# Designing a minibinder against a tail assembly chaperone

A tyrosine sits just past the end of a helix in the target, a bacterial tail assembly chaperone, where it opens a loop containing two glycines. Our starting design for this site is a 69-residue minibinder with two helices.

Target sequence: MGLLTKDAILAAEDKKFEDVDVPEWGGSVRVRMMSASERDQWENETYGTGQVNTVDFRARFVALCAIDEAGNLLFTPDDIDALGSKSAAAVQRVFNAAQKLNALSAKDIQELEKNSGAAPSGGSSSNSPGDSASPTPT

Starting binder: SDALREILREAREALKEFVDFMVRNFFPPDDEGEDKTEEEIRRFLIILRERARSFLRAFLRRKLRELAQ

Co-folded model of the target and the binder:
């Protein structure tokens, strides 16, 4: 239960996947957790400019999560228009599974939990997560 | 000024649109229509607040840049 090192963090296998039945397509689609970079990319494209861009947002999300058995992404950016033209119910089904698996990003949740502390006493000063991990004096 | 007041009005509308988008697409009712637990709501609101702050900052930066032109 000690503090993680850089090497331990980078080596950790931290992205789950699950298979989603899609009857409209006659099979299942595997979805995985996004990396932090992939989530940032999707968020920047969708609302990062201070304007909500809803064009194909579900298809764009699914394309960052849908993988084959080898773990490679099924779709490229060139496939988004085609994916967005598929059954809305089918795309929604895959999107729902993907977004539940990616509940607003594991990175964001970890950062919020570290900063907020949720300590049982009022002693959880919300500042200084870096102080606990840094060489700064105590 | 009237321009800054209008930007604030637009900011409120944009923020509402953003929040509605986030709730509808990332915090919908379960398939069975069950309400979320208090803990699920609290967790989502923490994340939503941080995202909304970032969204609003980006919106205002864009609008103030436009006003300077």
């Amino acid at each position: 239960m000690g503090l993680l090192t850089k090497d331990a963090i980078l080596a950790a296998e931290d992205k789950k996947f699950e298979d989603v039945d899609v009857p409209e397509w006659g099979g299942s689609v595997r979805v995985r957790m996004m990396s932090a970079s992939e989530r940032d990319q999707w968020e920047n494209e969708t609302y990062g400019t201070g304007q909500v861009n809803t064009v194909d947002f579900r298809a764009r999300f699914v394309a960052l999560c849908a993988i084959d058995e080898a773990g490679n992404l099924l779709f490229t950016p060139d496939d988004i228009d085609a994916l967005g033209s598929k059954s809305a119910a089918a795309v929604q089904r895959v999107f729902n599974a993907a977004q539940k698996l990616n509940a607003l990003s594991a990175k964001d949740i970890q950062e919020l939990e570290k900063n907020s502390g949720a300590a049982p006493s009022g002693g959880s000063s919300s500042n200084s997560p870096g102080d606990s991990a840094s060489p700064t004096p105590t | 000024s009237d321009a800054l007041r209008e930007i604030l009005r637009e900011a409120r509308e944009a923020l509402k649109e953003f929040v509605d988008f986030m709730v509808r697409n990332f915090f919908p009712p379960d398939d069975e229509g069950e309400d979320k637990t208090e803990e699920e709501i609290r967790r989502f609101l923490i994340i939503l607040r941080e995202r909304a702050r970032s969204f609003l900052r980006a919106f205002l930066r864009r609008k103030l840049r436009e006003l300077a032109q």

That tyrosine, target Y47, meets binder F18, F21 and M22 from helix 1 and F55 from helix 2. Nearby, binder R51 forms a salt bridge with target E43. All structures and binding outcomes here are computed, not measured.

Each candidate adds mutations to the current lead, the best binder so far, beginning with the starting design.

## 1. F55L

Q: Is complex formation predicted to be favoured or disfavoured by F55L?

A: Disfavoured. Binder F55 lies against target loop residues Y47, G50, Q51 and V52. With leucine, the binder cannot be placed reliably. A broad, flat ring probably covers this loop better than a smaller, branched side chain.

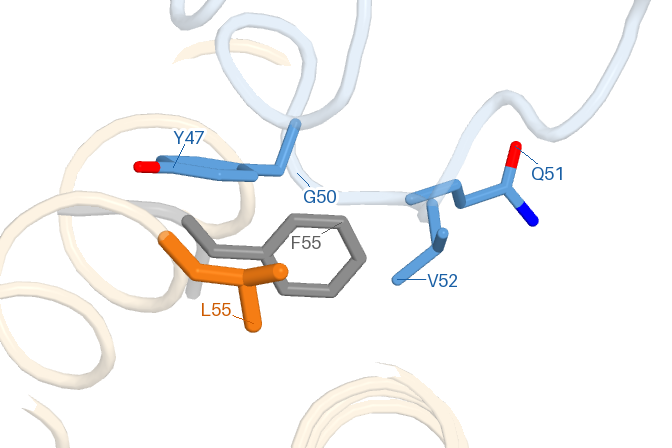
F55L, with the old side chain in gray, the new one in orange and target Y47, G50, Q51 and V52 in blue. The close-ups each come from a single predicted structure, whose polar contacts are dashed; some don't hold up in repeat predictions, and the text doesn't count them.

## 2. D31P and F55Y

Q: Does the D31P/F55Y candidate show enhanced predicted affinity over the current lead?

A: No, diminished. Binder loop residue D31 has no lasting target contact, whereas F55 covers the target loop, and the candidate's position is uncertain. Tyrosine's hydroxyl may fit poorly, or proline may distort the binder's loop; the effects cannot be separated.

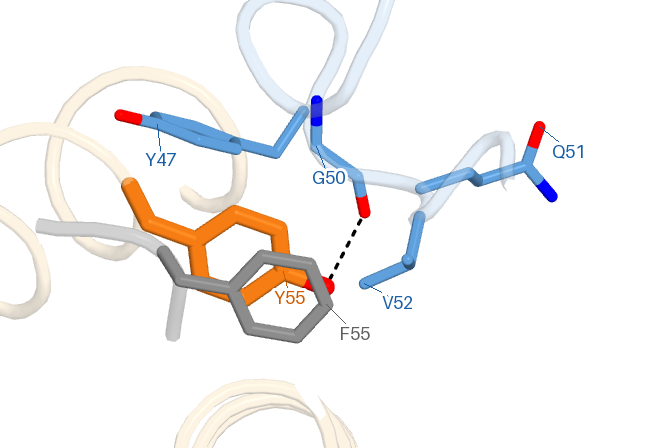
F55Y beside target Y47, G50, Q51 and V52.

## 3. I47V and F59H

Q: Should we consider the I47V/F59H candidate a downgrade from the current lead?

A: No, a predicted upgrade, and both helix 2 mutations carry forward. Binder V47 keeps isoleucine's contact with target L104 but loses I109. Binder H59 rests on target G50 as phenylalanine does, and adds a hydrogen bond to its backbone. Glycine leaves its backbone accessible, which plausibly suits a polar ring, though either mutation could supply the gain.

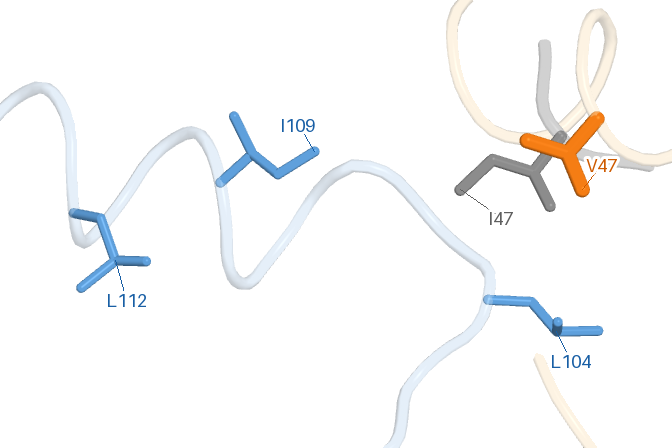
I47V beside target L104, I109 and L112.

## 4. D30V and E40F

Q: Would you expect D30V with E40F to destabilise the complex?

A: Yes, the complex is likely destabilised. Neither binder D30, in the loop, nor E40, in helix 2, steadily touches the target. The binder shifts, V30 finds no partner and F40 only grazes target L104. Trading charges for hydrophobic groups probably gains little when they have so little to pack against.

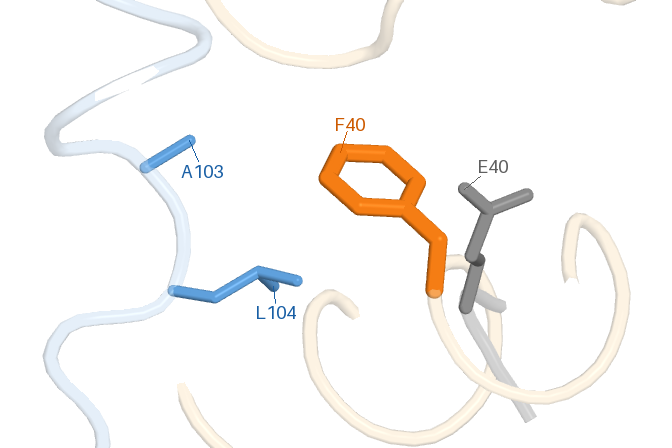
E40F near target A103 and L104, with the old binder overlaid on the new pose.

## 5. K36P and H59F

Q: Would one expect the K36P/H59F candidate to bind less well than the current lead?

A: Yes, much weaker binding is predicted. No dependable pose emerges. Phenylalanine cannot make binder H59's hydrogen bond to target G50. Yet the starting design docks with F59, so proline may also do harm by constraining the binder's loop, even though K36 has no steady partner.

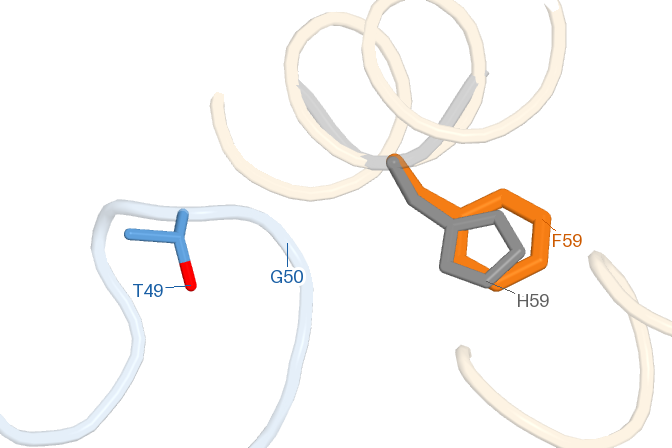
H59F near target T49 and G50, with the candidate overlaid on the earlier pose.

## 6. D30L and R43K

Q: Do D30L and R43K favour or disfavour complex formation in the model?

A: They disfavour it. Binder loop position 30 stays out of contact, while position 43 in helix 2 moves from target A106 to I109. The binder shifts, losing its R51 salt bridge to target E43 and the contacts of its A58 and R62 with target T49 and Q51. These distant losses may explain the decline.

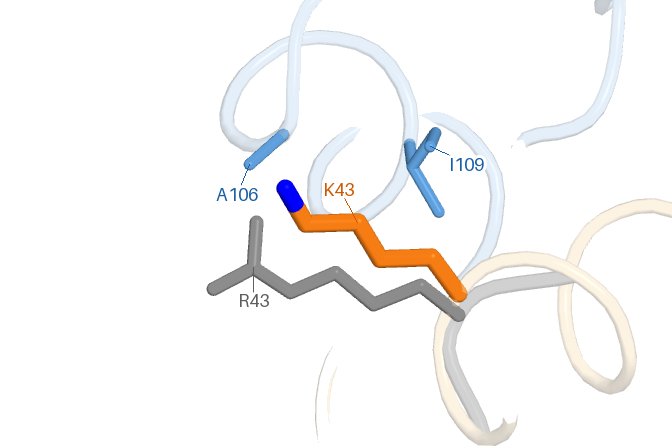
R43K with target A106 and I109, with the old binder overlaid on the new pose.

## 7. F21N

Q: Does F21N enhance predicted affinity over the current lead?

A: No, it is greatly diminished. Binder F21 nestles among target W42, T46, V52, T54 and F57, and with asparagine the model finds no convincing placement. A small, polar amide presumably cannot replace the ring on this largely hydrophobic surface.

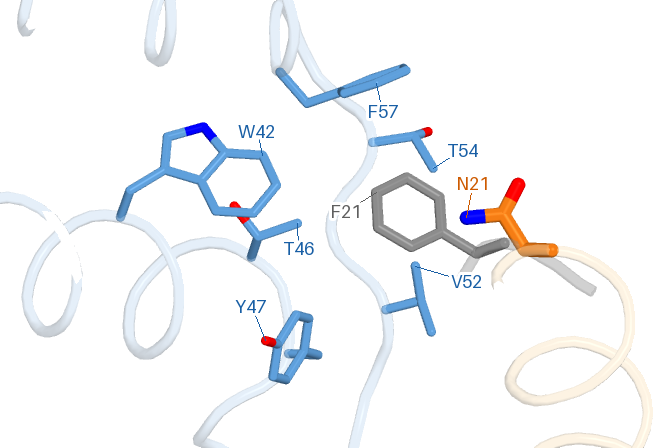
F21N overlaid on the earlier pose, among target W42, T46, Y47, V52, T54 and F57.

## 8. F18Y and N25Q

Q: Should the F18Y/N25Q candidate count as a downgrade?

A: Yes, a large predicted downgrade. In helix 1 of the lead, F18 touches target Y47 and V52, and N25 touches target F57. The candidate has no reliable pose. Both mutations add bulk at the interface, so either could crowd it.

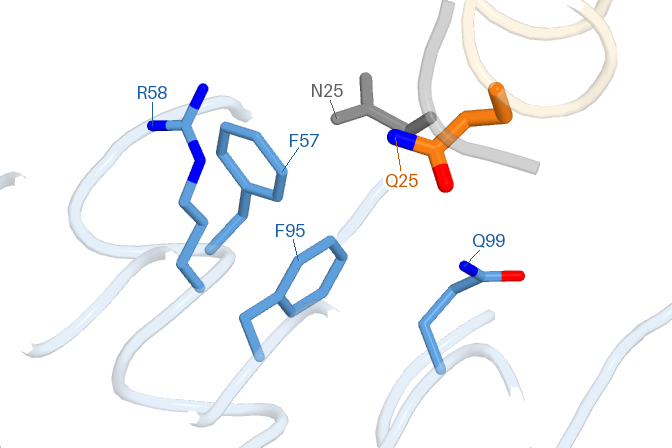
N25Q overlaid on the earlier pose, near target F57, R58, F95 and Q99.

## 9. F18Y and E39M

Q: Would you expect F18Y with E39M to destabilise the complex?

A: Yes, severe destabilisation is predicted. Placement is again uncertain. Binder E39, in helix 2, only brushes target Q110 in the lead. Two large losses now share F18Y, suggesting, without isolating the cause, that a hydroxyl is poorly accommodated beside target Y47 and V52.

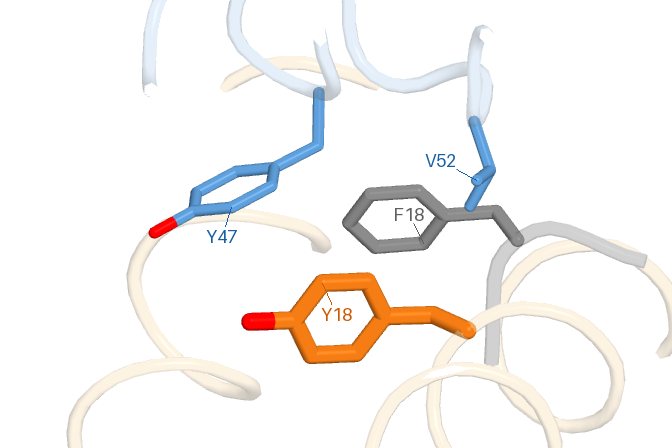
F18Y beside target Y47 and V52.

## 10. L4V and F26L

Q: Is the L4V/F26L candidate expected to bind less well than the current lead?

A: No, better binding is predicted, and both helix 1 mutations join the lead. Binder position 4 has no steady target contact before or after. Binder L26 retains phenylalanine's contacts with target W42, Q99 and L104, and in a shifted pose its backbone hydrogen-bonds to Q99. The smaller side chain may let the helix settle more favourably, although L4V could also contribute.

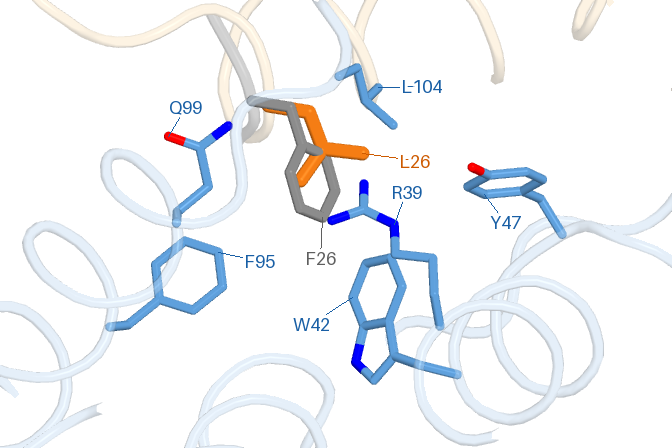
F26L near target W42, Q99 and L104, with the old binder overlaid on the new pose.

## 11. E17S and F21Y

Q: Is modelled complex formation favoured or disfavoured by E17S with F21Y?

A: Strongly disfavoured. In the lead, binder E17 leans on target V52, and binder F21 fills the patch around target W42, Y47 and F57. The candidate cannot be docked with confidence. A hydroxyl may be costly to bury in that patch, and serine may be too short to reach V52.

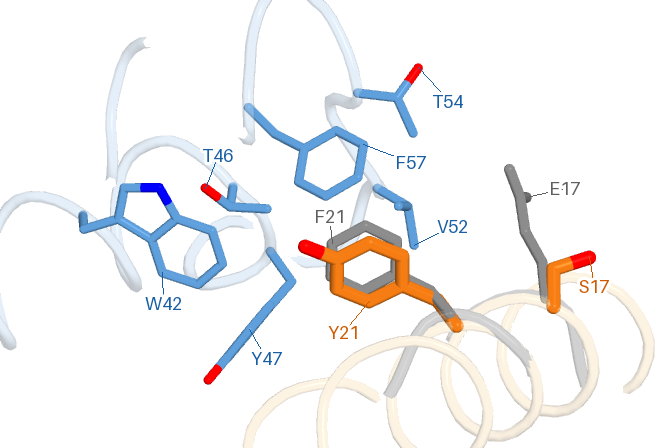
F21Y and E17S overlaid on the earlier pose, near target W42, Y47, V52 and F57.

## 12. R51K

Q: Does the R51K candidate show enhanced computed affinity?

A: No, comparable, so the lead keeps arginine. Although the pose shifts, binder K51 preserves the salt bridge to target E43, with its packing moving from E43 to L104. Positive charge seems to matter more here than which basic residue carries it.

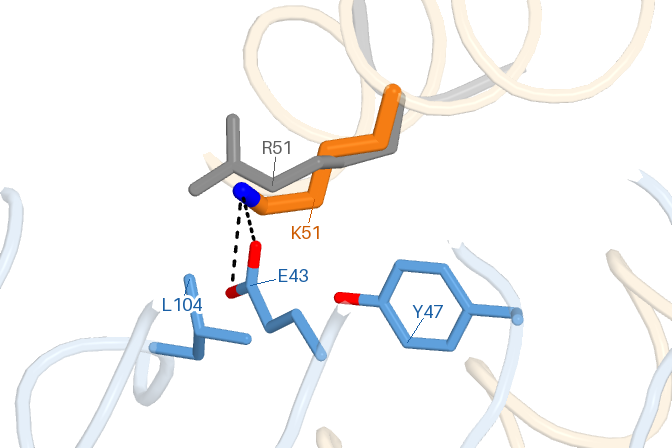
R51K near target E43, Y47 and L104, with the old binder overlaid on the new pose.

## 13. P28N and V47I

Q: Should we regard the P28N/V47I candidate as a downgrade?

A: Yes, a predicted downgrade. Binder loop position 28 loses its faint contact with target A103. In the altered pose, binder I47 only skims target L104, where valine packs, and binder L26 loses L104 altogether. Poorer packing there may be responsible, whether through extra bulk or a looser loop.

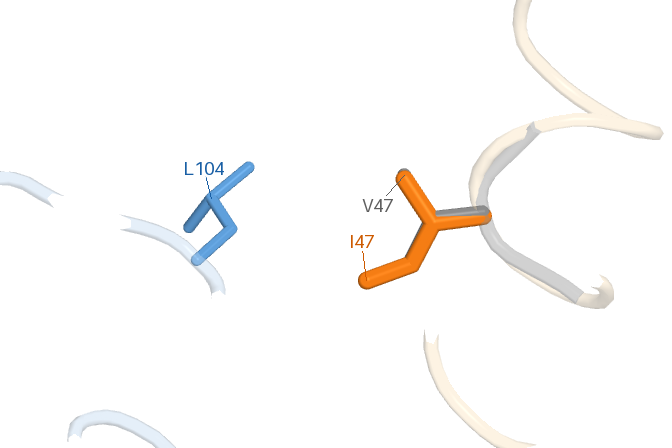
V47I beside target L104, with the old binder overlaid on the new pose.

## 14. F18M and F27S

Q: Would you expect F18M with F27S to destabilise the complex?

A: Yes, destabilisation is expected. Binder M18 keeps target Y47 and adds V52, while binder loop position 27 still just grazes target Q99. The pose changes, bringing binder I46 against target I109, L112 and E113, but separating binder M22 from target Y47 and binder L26 from target L104. The new contacts apparently fail to compensate.

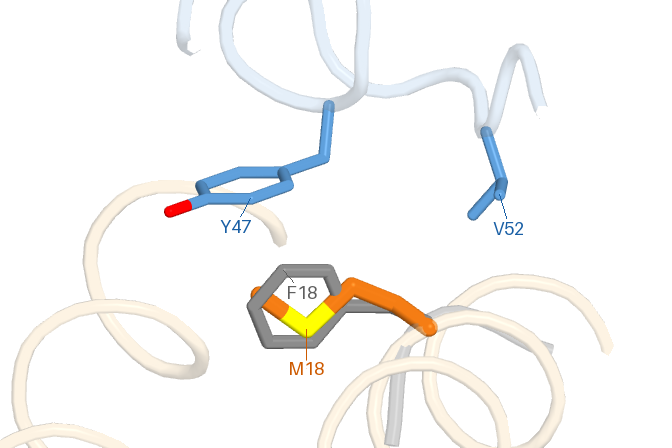
F18M beside target Y47 and V52, with the old binder overlaid on the new pose.

## 15. P28N and K36V

Q: Would one expect the P28N/K36V candidate to bind less well?

A: Yes, weaker binding is predicted. In the binder's loop, position 28 trades a light touch on target A103 for light touches on N96, Q99 and K100, and position 36 remains unengaged. As the pose moves, binder N25 gains a hydrogen bond to target R58, but binder L26 loses target L104. Both P28N candidates share that loss, hinting that proline helps hold this region in place.

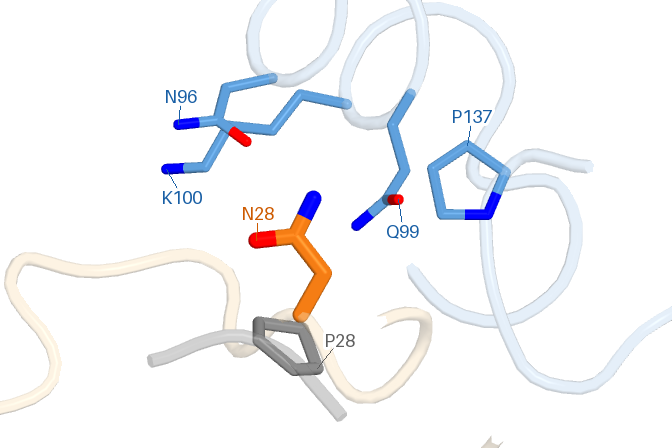
P28N near target N96, Q99 and K100, with the old binder overlaid on the new pose.

## 16. I46A

Q: Is complex formation predicted to be favoured or disfavoured by I46A?

A: Favoured, and the mutation is kept. Neither side chain at this helix 2 position steadily touches the target, so its contacts do not explain the gain. Alanine's strong preference for helices is one possible reason.

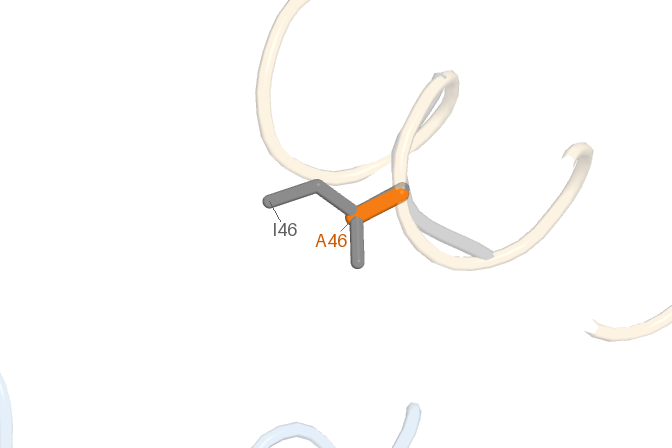
I46A, with the old binder overlaid on the new pose and no target residue close enough to draw.

## What this target wants

Candidate 16 is the best design overall. It carries L4V, F26L, I46A, I47V and F59H, has a confidently modelled interface, and is predicted to bind far better than the start.

Final binder: SDAVREILREAREALKEFVDFMVRNLFPPDDEGEDKTEEEIRRFLAVLRERARSFLRAHLRRKLRELAQ

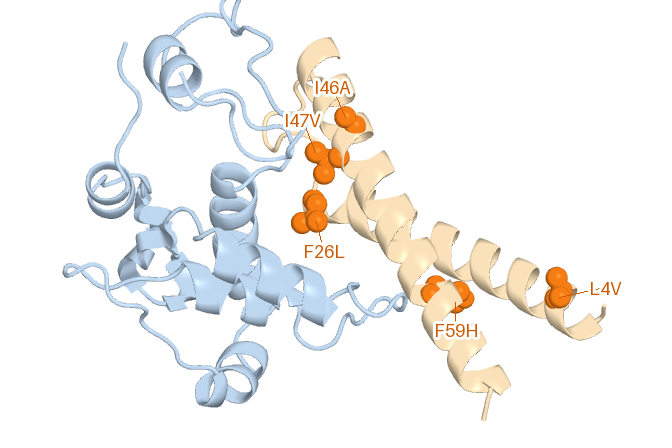
The final complex, with the target pale blue, the binder pale orange and side chains that differ from the start as orange spheres.

The predictions favour phenylalanines at binder positions 18, 21 and 55, gathered with M22 around target Y47. Binder F21 also reaches target W42 and F57, while binder F55 covers the target loop through V52. Smaller hydrophobic residues suit the flanks, with binder L26 on target W42 and binder V47 on target L104, although each arrives alongside another mutation.

The favoured polar contacts are a positive charge at binder position 51 facing target E43, and hydrogen bonds from binder H59 and R43 to the backbones of target G50 and A106, respectively. Alanine is preferred to isoleucine at binder position 46.

The predictions argue against replacing the three central phenylalanines, even with tyrosine. They also suggest caution over adding or removing prolines in the binder's loop, adding hydrophobic groups that find no partner, and accepting new peripheral contacts at the expense of those with target E43, Y47 or L104.